Biochemist: The target is Psb28, a protein associated with photosystem II assembly.

Target sequence: MADGSKAVIQFLRGVDEPVVPDIRVTRSRDGRTGQAIFVFEQPEALAPEVMEAITGMFMLDEEGMLVTREVNGKFVNGKASALEATYTWKSEQDFERFMRFAQRYADSSGLGYSQDSGEAPASDSSNG

Starting minibinder: MYYESKYLEIEVQYLKKGKVLINVYAKKDGLHYMLMIEEGKIVEVDGFAIKVKDNRIYVEKLPQ

Folding the sequences together gives this model.
Amino acid sequence: MADGSKAVIQFLRGVDEPVVPDIRVTRSRDGRTGQAIFVFEQPEALAPEVMEAITGMFMLDEEGMLVTREVNGKFVNGKASALEATYTWKSEQDFERFMRFAQRYADSSGLGYSQDSGEAPASDSSNG
Amino acid sequence: MYYESKYLEIEVQYLKKGKVLINVYAKKDGLHYMLMIEEGKIVEVDGFAIKVKDNRIYVEKLPQ
Repeated sequence: MADGSKAVIQFLRGVDEPVVPDIRVTRSRDGRTGQAIFVFEQPEALAPEVMEAITGMFMLDEEGMLVTREVNGKFVNGKASALEATYTWKSEQDFERFMRFAQRYADSSGLGYSQDSGEAPASDSSNG
Repeated sequence: MYYESKYLEIEVQYLKKGKVLINVYAKKDGLHYMLMIEEGKIVEVDGFAIKVKDNRIYVEKLPQ
């Protein structure tokens, strides 16, 4: 696991969700509390037999598992079109743990920075 | 990319697979929003509509 920084999201344990969601993070001013809202457009978990079995969203990386039970389907014309999951934290420590997962997940999903945008990664490389 | 007004400070980084990372600091309440979304999607933050497309940040105050 030394080079294993793989991070995945599952709606059924053992079944990776390959669709990369939009993620929206909001923090309180003191940084202690907040939430992340995940929106998966047309995820594989929308298959009818999978949706019936969903009890939560599992975020797995080398440090373990984060779980939320707040998973809701979004419907258009009576058909499920997206899944929305909400993960909430109440401490700075939990926020930092979530952010480590999120970074690892972005890396594992191939979401590294595009080098074509801005041409200024060096000025931000001091830790943007 | 960077945008600043008396209401918002916004920093944008492009990601692969058509995503953008948008960091918004809402100056009125001090809240920080972090958004990883598809390029071109409109998001609402603190009474503003924000869109990032073609290396541009669009900000519009929502009616109230």

Where is the site?

Structural biologist: It spans the target's strand from Asp22 to Arg27 and its loop from Gly110 to Ser114. All structures and outcomes here are computed predictions, not measurements.

Biochemist: The binder's Leu15 rests against target Leu111 and Tyr113. If we mutate leucine 15 to lysine, does binding suffer?

Structural biologist: Yes, predicted binding suffers badly. No reliable pose emerges, perhaps because a charge suits that hydrophobic patch poorly.

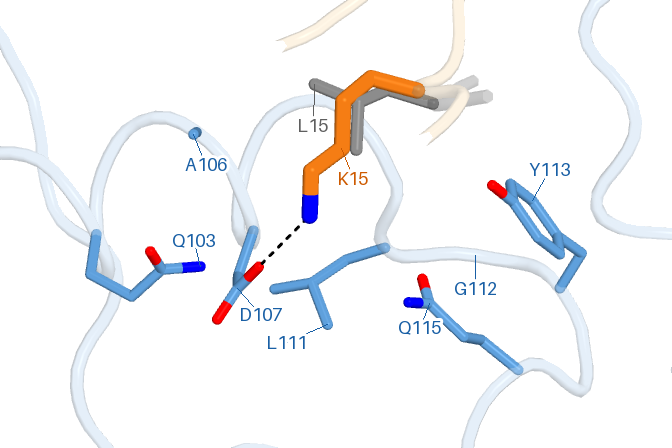
Leucine 15 to lysine near target Leu111 and Tyr113, with the old side chain gray, the new orange and target residues blue. Here and below, any dashes link polar atoms that lie close in one sampled model; the text follows the consensus of the predictions, so the two can differ.

Biochemist: Loop residue Asp29 makes a backbone hydrogen bond to target Arg29. Is aspartate 29 to serine an improvement?

Structural biologist: Yes, a predicted improvement, and it becomes the current lead. Ser29 only grazes that arginine, and hydrogen bonds from binder Lys19 and Glu38 disappear, so the contacts don't explain the gain.

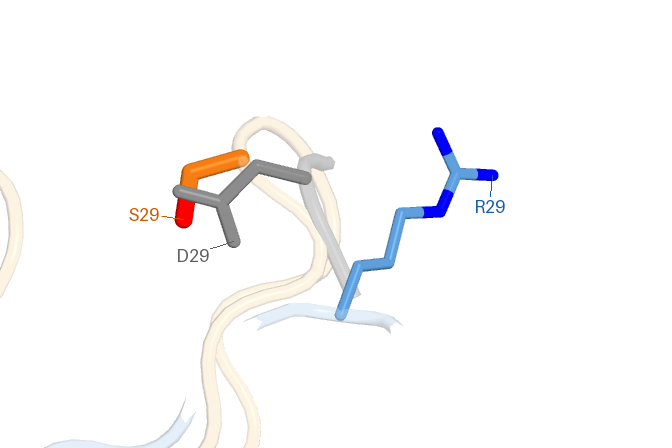
Aspartate 29 to serine, with target Arg29.

Biochemist: Loop residue Lys17 hydrogen-bonds to target Ser109's backbone and touches target Gly110 and Leu111. Suppose we change lysine 17 to glycine: is the binder poorer?

Structural biologist: Yes, far poorer in the prediction, with no dependable pose. Glycine removes the side chain and probably loosens the loop.

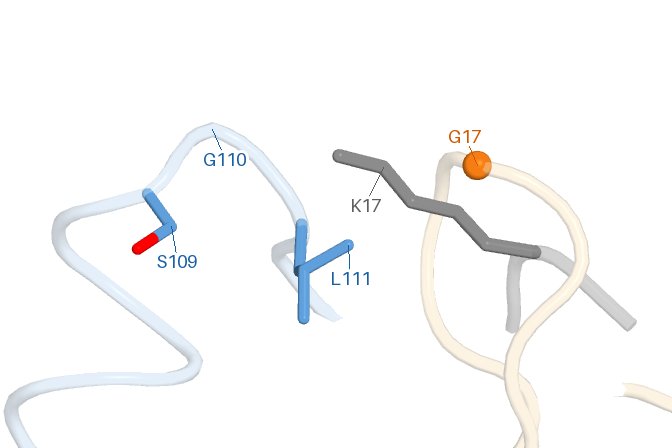
Lysine 17 to glycine, with target Ser109, Gly110 and Leu111.

Biochemist: Ile37, on the binder's fourth strand, leans on target Asp22. Does isoleucine 37 to valine give a stronger or weaker binder?

Structural biologist: Stronger, as modelled, so it joins the current lead. Valine keeps that contact and the branched shape that suits strands; why it does better is unclear.

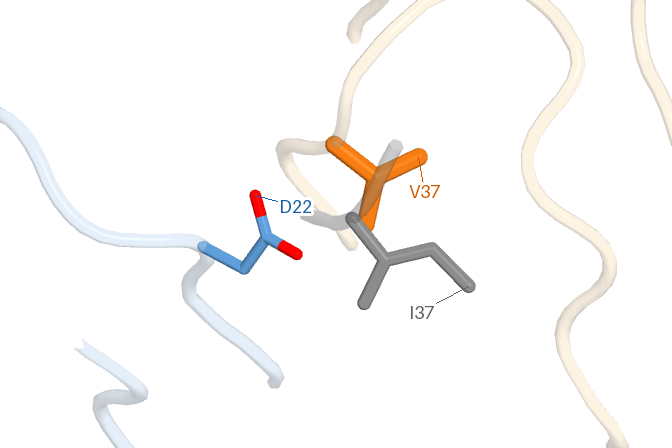
Isoleucine 37 to valine, with target Asp22.

Biochemist: Next door, Glu38 just brushes target Asp22. Would binding suffer with glutamate 38 to proline?

Structural biologist: Yes, computed binding drops sharply, leaving no trustworthy pose. Proline restricts the backbone and removes its amide hydrogen, which this particular design may tolerate poorly.

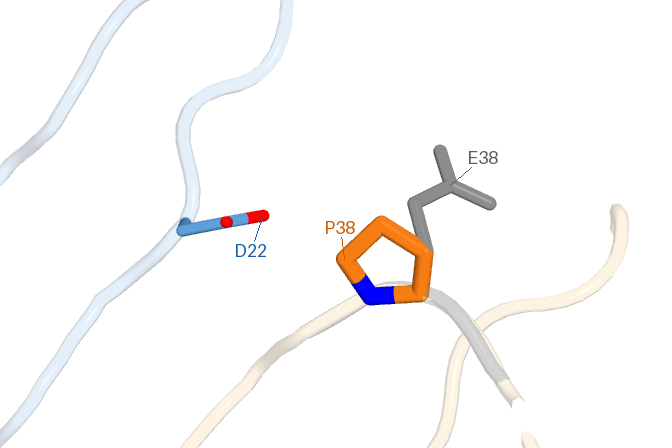
Glutamate 38 to proline, laid onto the earlier design's pose, with target Asp22.

Biochemist: Val45, on the fifth strand, scarcely reaches target Arg24. Is valine 45 to alanine an improvement?

Structural biologist: No, a predicted step backward. Ala45 has no lasting target contact, though binder Lys28 gains a backbone hydrogen bond to target Arg29. Alanine may support the strand less well.

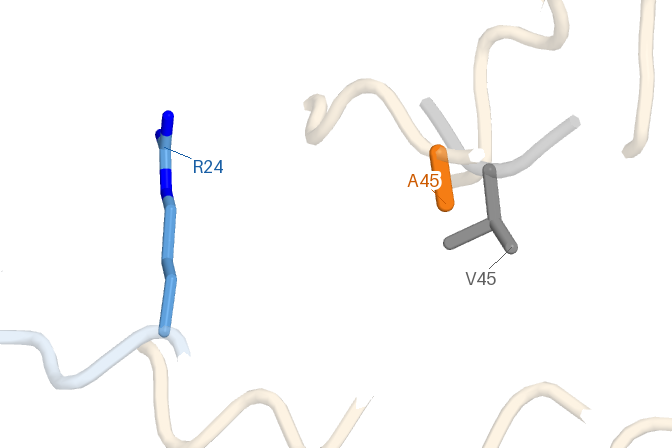
Valine 45 to alanine, with target Arg24.

Biochemist: Ile57, on the seventh strand, has no consistent target contact. Would isoleucine 57 to tyrosine make a poorer binder?

Structural biologist: Yes, a poorer one is expected. Tyrosine finds no stable partner either, and its bulky ring may disturb the binder's own packing.

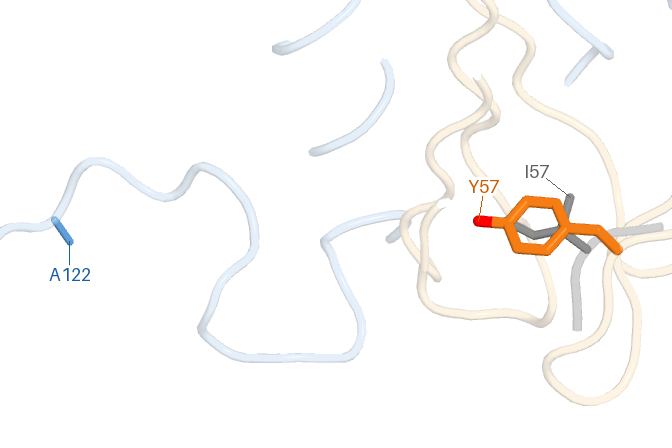
Isoleucine 57 to tyrosine, with target Ala122.

Biochemist: Lys16, on the second strand, lies against target Gly112, their backbones hydrogen-bonded. Is binding stronger or weaker with lysine 16 to tyrosine?

Structural biologist: Much weaker, by prediction. The pose becomes uncertain; possibly the ring fits poorly beside the target's loop.

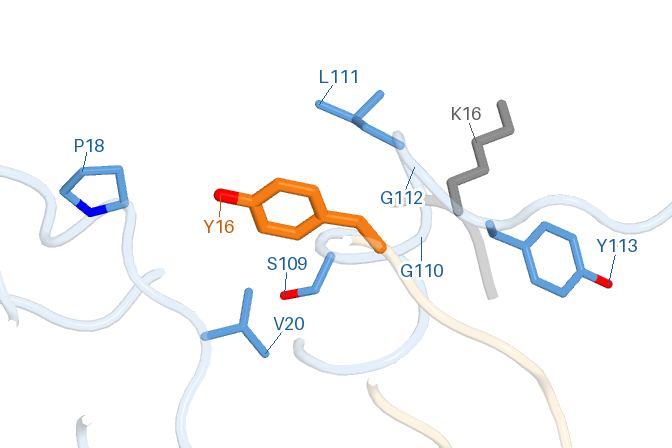
Lysine 16 to tyrosine, with target Leu111, Gly112 and Tyr113.

Biochemist: Back at Ile57, which lacks a steady target partner, would isoleucine 57 to leucine hurt binding?

Structural biologist: No, predicted binding holds steady, and the current lead keeps isoleucine. Leucine also makes no persistent contact, and its similar size probably preserves the fold.

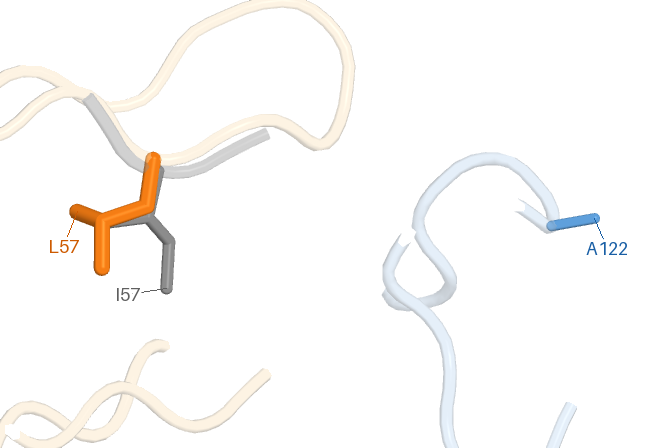
Isoleucine 57 to leucine, with target Ala122.

Biochemist: Met36, on the fourth strand, pairs backbones with target Ile23 and nestles against it and target Leu111. Is methionine 36 to serine an improvement?

Structural biologist: No, a computed setback. The backbone bond survives, but the hydrophobic packing goes, which is the likely cost. Binder Lys19 now touches target Val20, while binder Glu38 sits near the like-charged target Asp22.

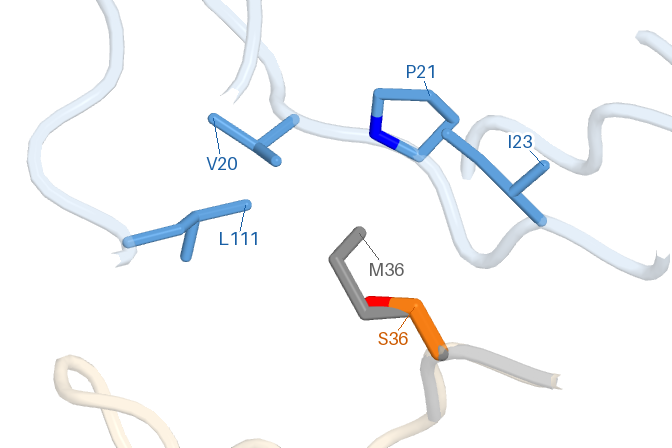
Methionine 36 to serine, with target Ile23 and Leu111.

Biochemist: Lys19, on the third strand, only skims target Val20, Asp22 and Leu111. Suppose we change lysine 19 to arginine: is the binder poorer?

Structural biologist: No, it is predicted to be better and becomes the current lead. Arg19 hydrogen-bonds to the backbones of target Val20 and Pro21, presses against target Val20 and Leu111, and forms a salt bridge with target Asp22. Its broad guanidinium group can probably engage more partners at once than lysine's amine.

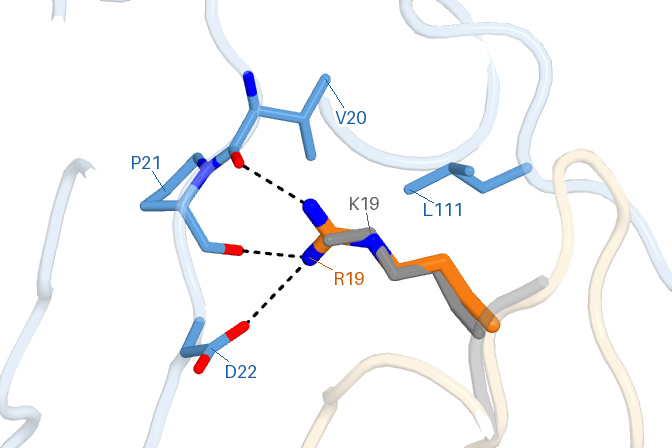
Lysine 19 to arginine, with target Val20, Pro21, Asp22 and Leu111.

Biochemist: Glu38 still hardly meets target Asp22. In this round, does glutamate 38 to proline give stronger or weaker binding?

Structural biologist: Neither; modelled binding is comparable, and glutamate stays. Pro38 grazes that aspartate, and binder Leu15 loses its packing with target Leu111. Only Arg19 distinguishes this from the earlier proline variant, so its extra anchoring may make proline tolerable.

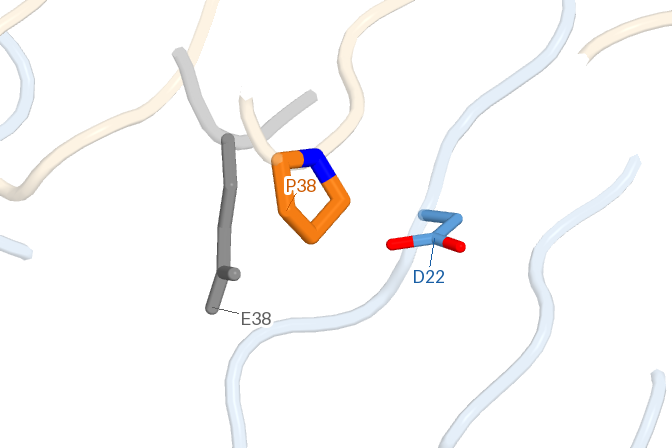
Glutamate 38 to proline, with target Asp22.

Biochemist: Loop residue Asn55 has no regular target contact. Would binding suffer with asparagine 55 to tyrosine?

Structural biologist: No, it is expected to hold, and the current lead stands. Tyrosine makes no lasting contact either, which probably explains the indifference.

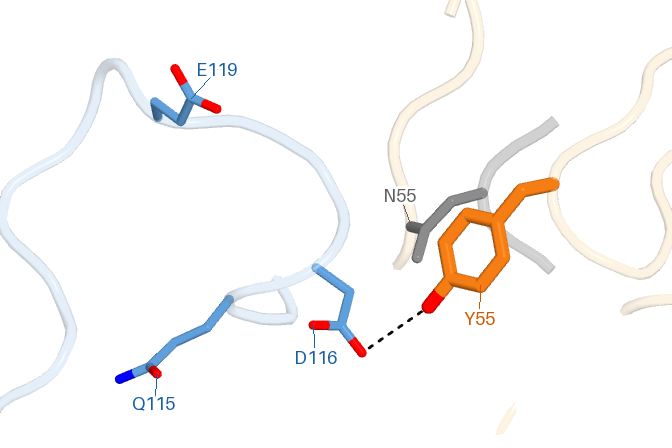
Asparagine 55 to tyrosine, with target Gln115, Asp116 and Glu119.

Biochemist: Leu15 still sits against target Leu111 and Tyr113. Is leucine 15 to phenylalanine an improvement?

Structural biologist: No, predicted binding declines. Phe15 keeps both partners, but binder Met36 loses its packing against target Ile23 and Leu111. The larger ring may crowd their shared patch.

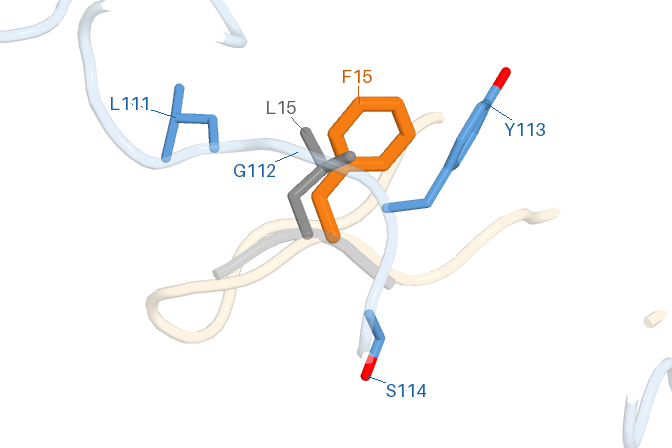
Leucine 15 to phenylalanine, with target Leu111 and Tyr113.

Biochemist: Glu44, on the fifth strand, hydrogen-bonds through its backbone to target Arg24. Would glutamate 44 to aspartate make a poorer binder?

Structural biologist: No, about as good in the prediction, and it isn't adopted. The bond persists, presumably indifferent to side-chain length, though binder Ser29 loses a backbone hydrogen bond to target Arg29 that is present in the current lead.

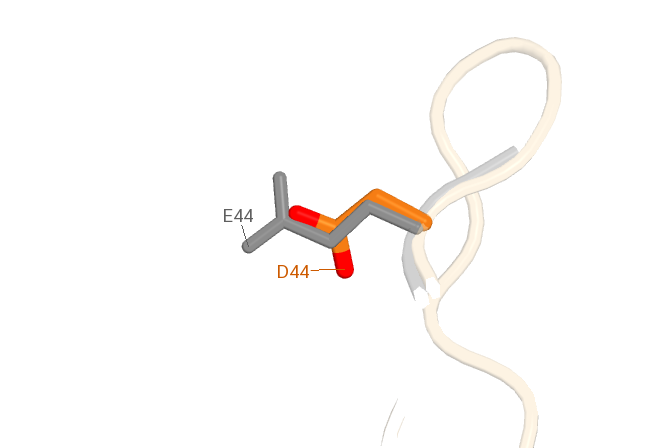
Glutamate 44 to aspartate, with no target residue close enough to draw.

Biochemist: Arg19 engages target Val20, Pro21, Asp22 and Leu111. Is binding stronger or weaker with arginine 19 to phenylalanine?

Structural biologist: Far weaker, as computed. The ring still touches target Val20 and Leu111, but the hydrogen bonds and salt bridge vanish, suggesting that those polar contacts are what matter.

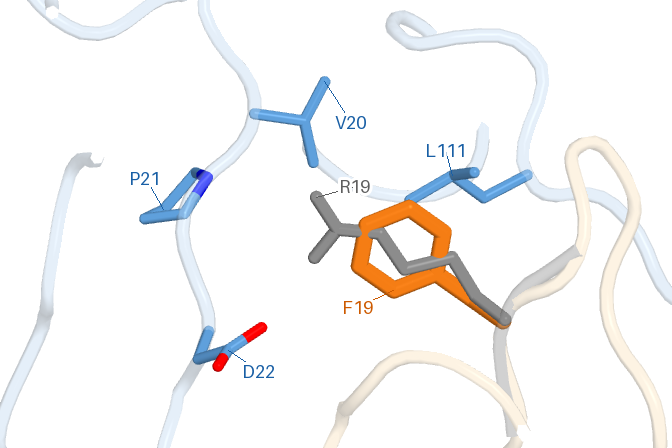
Arginine 19 to phenylalanine, with target Val20, Pro21, Asp22 and Leu111.

Biochemist: Leu31, on the fourth strand, rests on target Ser28. Would binding suffer with leucine 31 to alanine?

Structural biologist: Yes, predicted binding falls steeply. Ala31 merely brushes target Arg27 and is probably too short to secure this end of the strand.

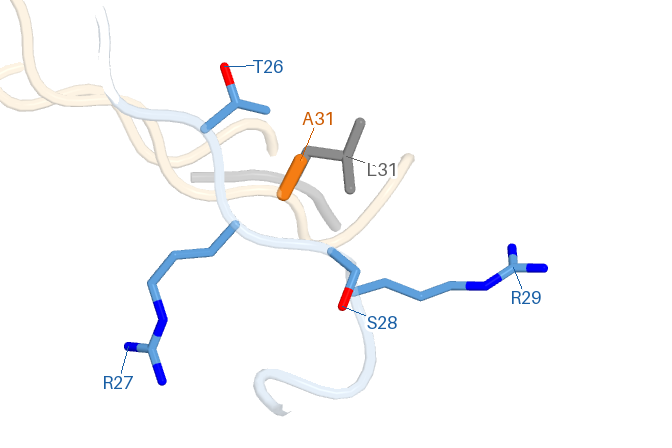
Leucine 31 to alanine, with target Arg27 and Ser28.

Biochemist: Its neighbour His32 pairs backbones with target Arg27. Is histidine 32 to aspartate an improvement?

Structural biologist: No, it is modelled as on par, so histidine stays. The backbone bond remains and no salt bridge appears, suggesting the main chain does the work.

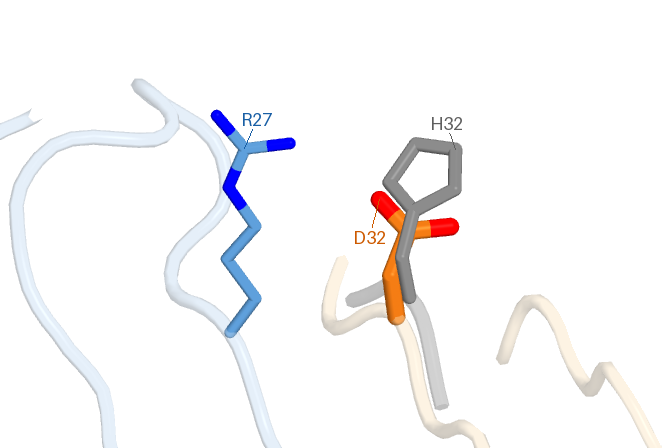
Histidine 32 to aspartate, with target Arg27.

Biochemist: Which design ranks best overall?

Structural biologist: The one with three mutations: aspartate 29 to serine, isoleucine 37 to valine and lysine 19 to arginine. It is predicted to bind far better than the start, with a confidently modelled interface.

Its sequence: MYYESKYLEIEVQYLKKGRVLINVYAKKSGLHYMLMVEEGKIVEVDGFAIKVKDNRIYVEKLPQ

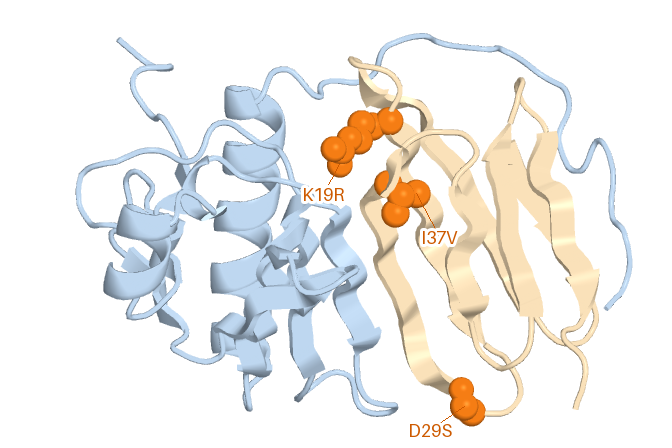
The whole final complex, with the target pale blue, the binder pale orange and side chains that differ from the start as orange spheres.

Biochemist: What does this target want from a binder?

Structural biologist: The predictions favor backbone pairing in two places: binder residues 32, 34 and 36 along the target's strand, and 14 and 16 along its loop. Around target Leu111, they favor the binder's nonaromatic, hydrophobic Leu15 and Met36, with lysines at 16 and 17. Arginine suits binder position 19, where it reaches both the target's backbone and its Asp22. Elsewhere on the binder, they prefer serine at 29, leucine's bulk at 31 and valine at 37.

They disfavor lysine at 15, the aromatic rings tried at 15, 16, 19 and 57, and trimming the side chains at 17, 31, 36 or 45. Positions 32, 44 and 55 accept the mutations tried without gain, while proline at 38 is tolerated only in the design carrying Arg19.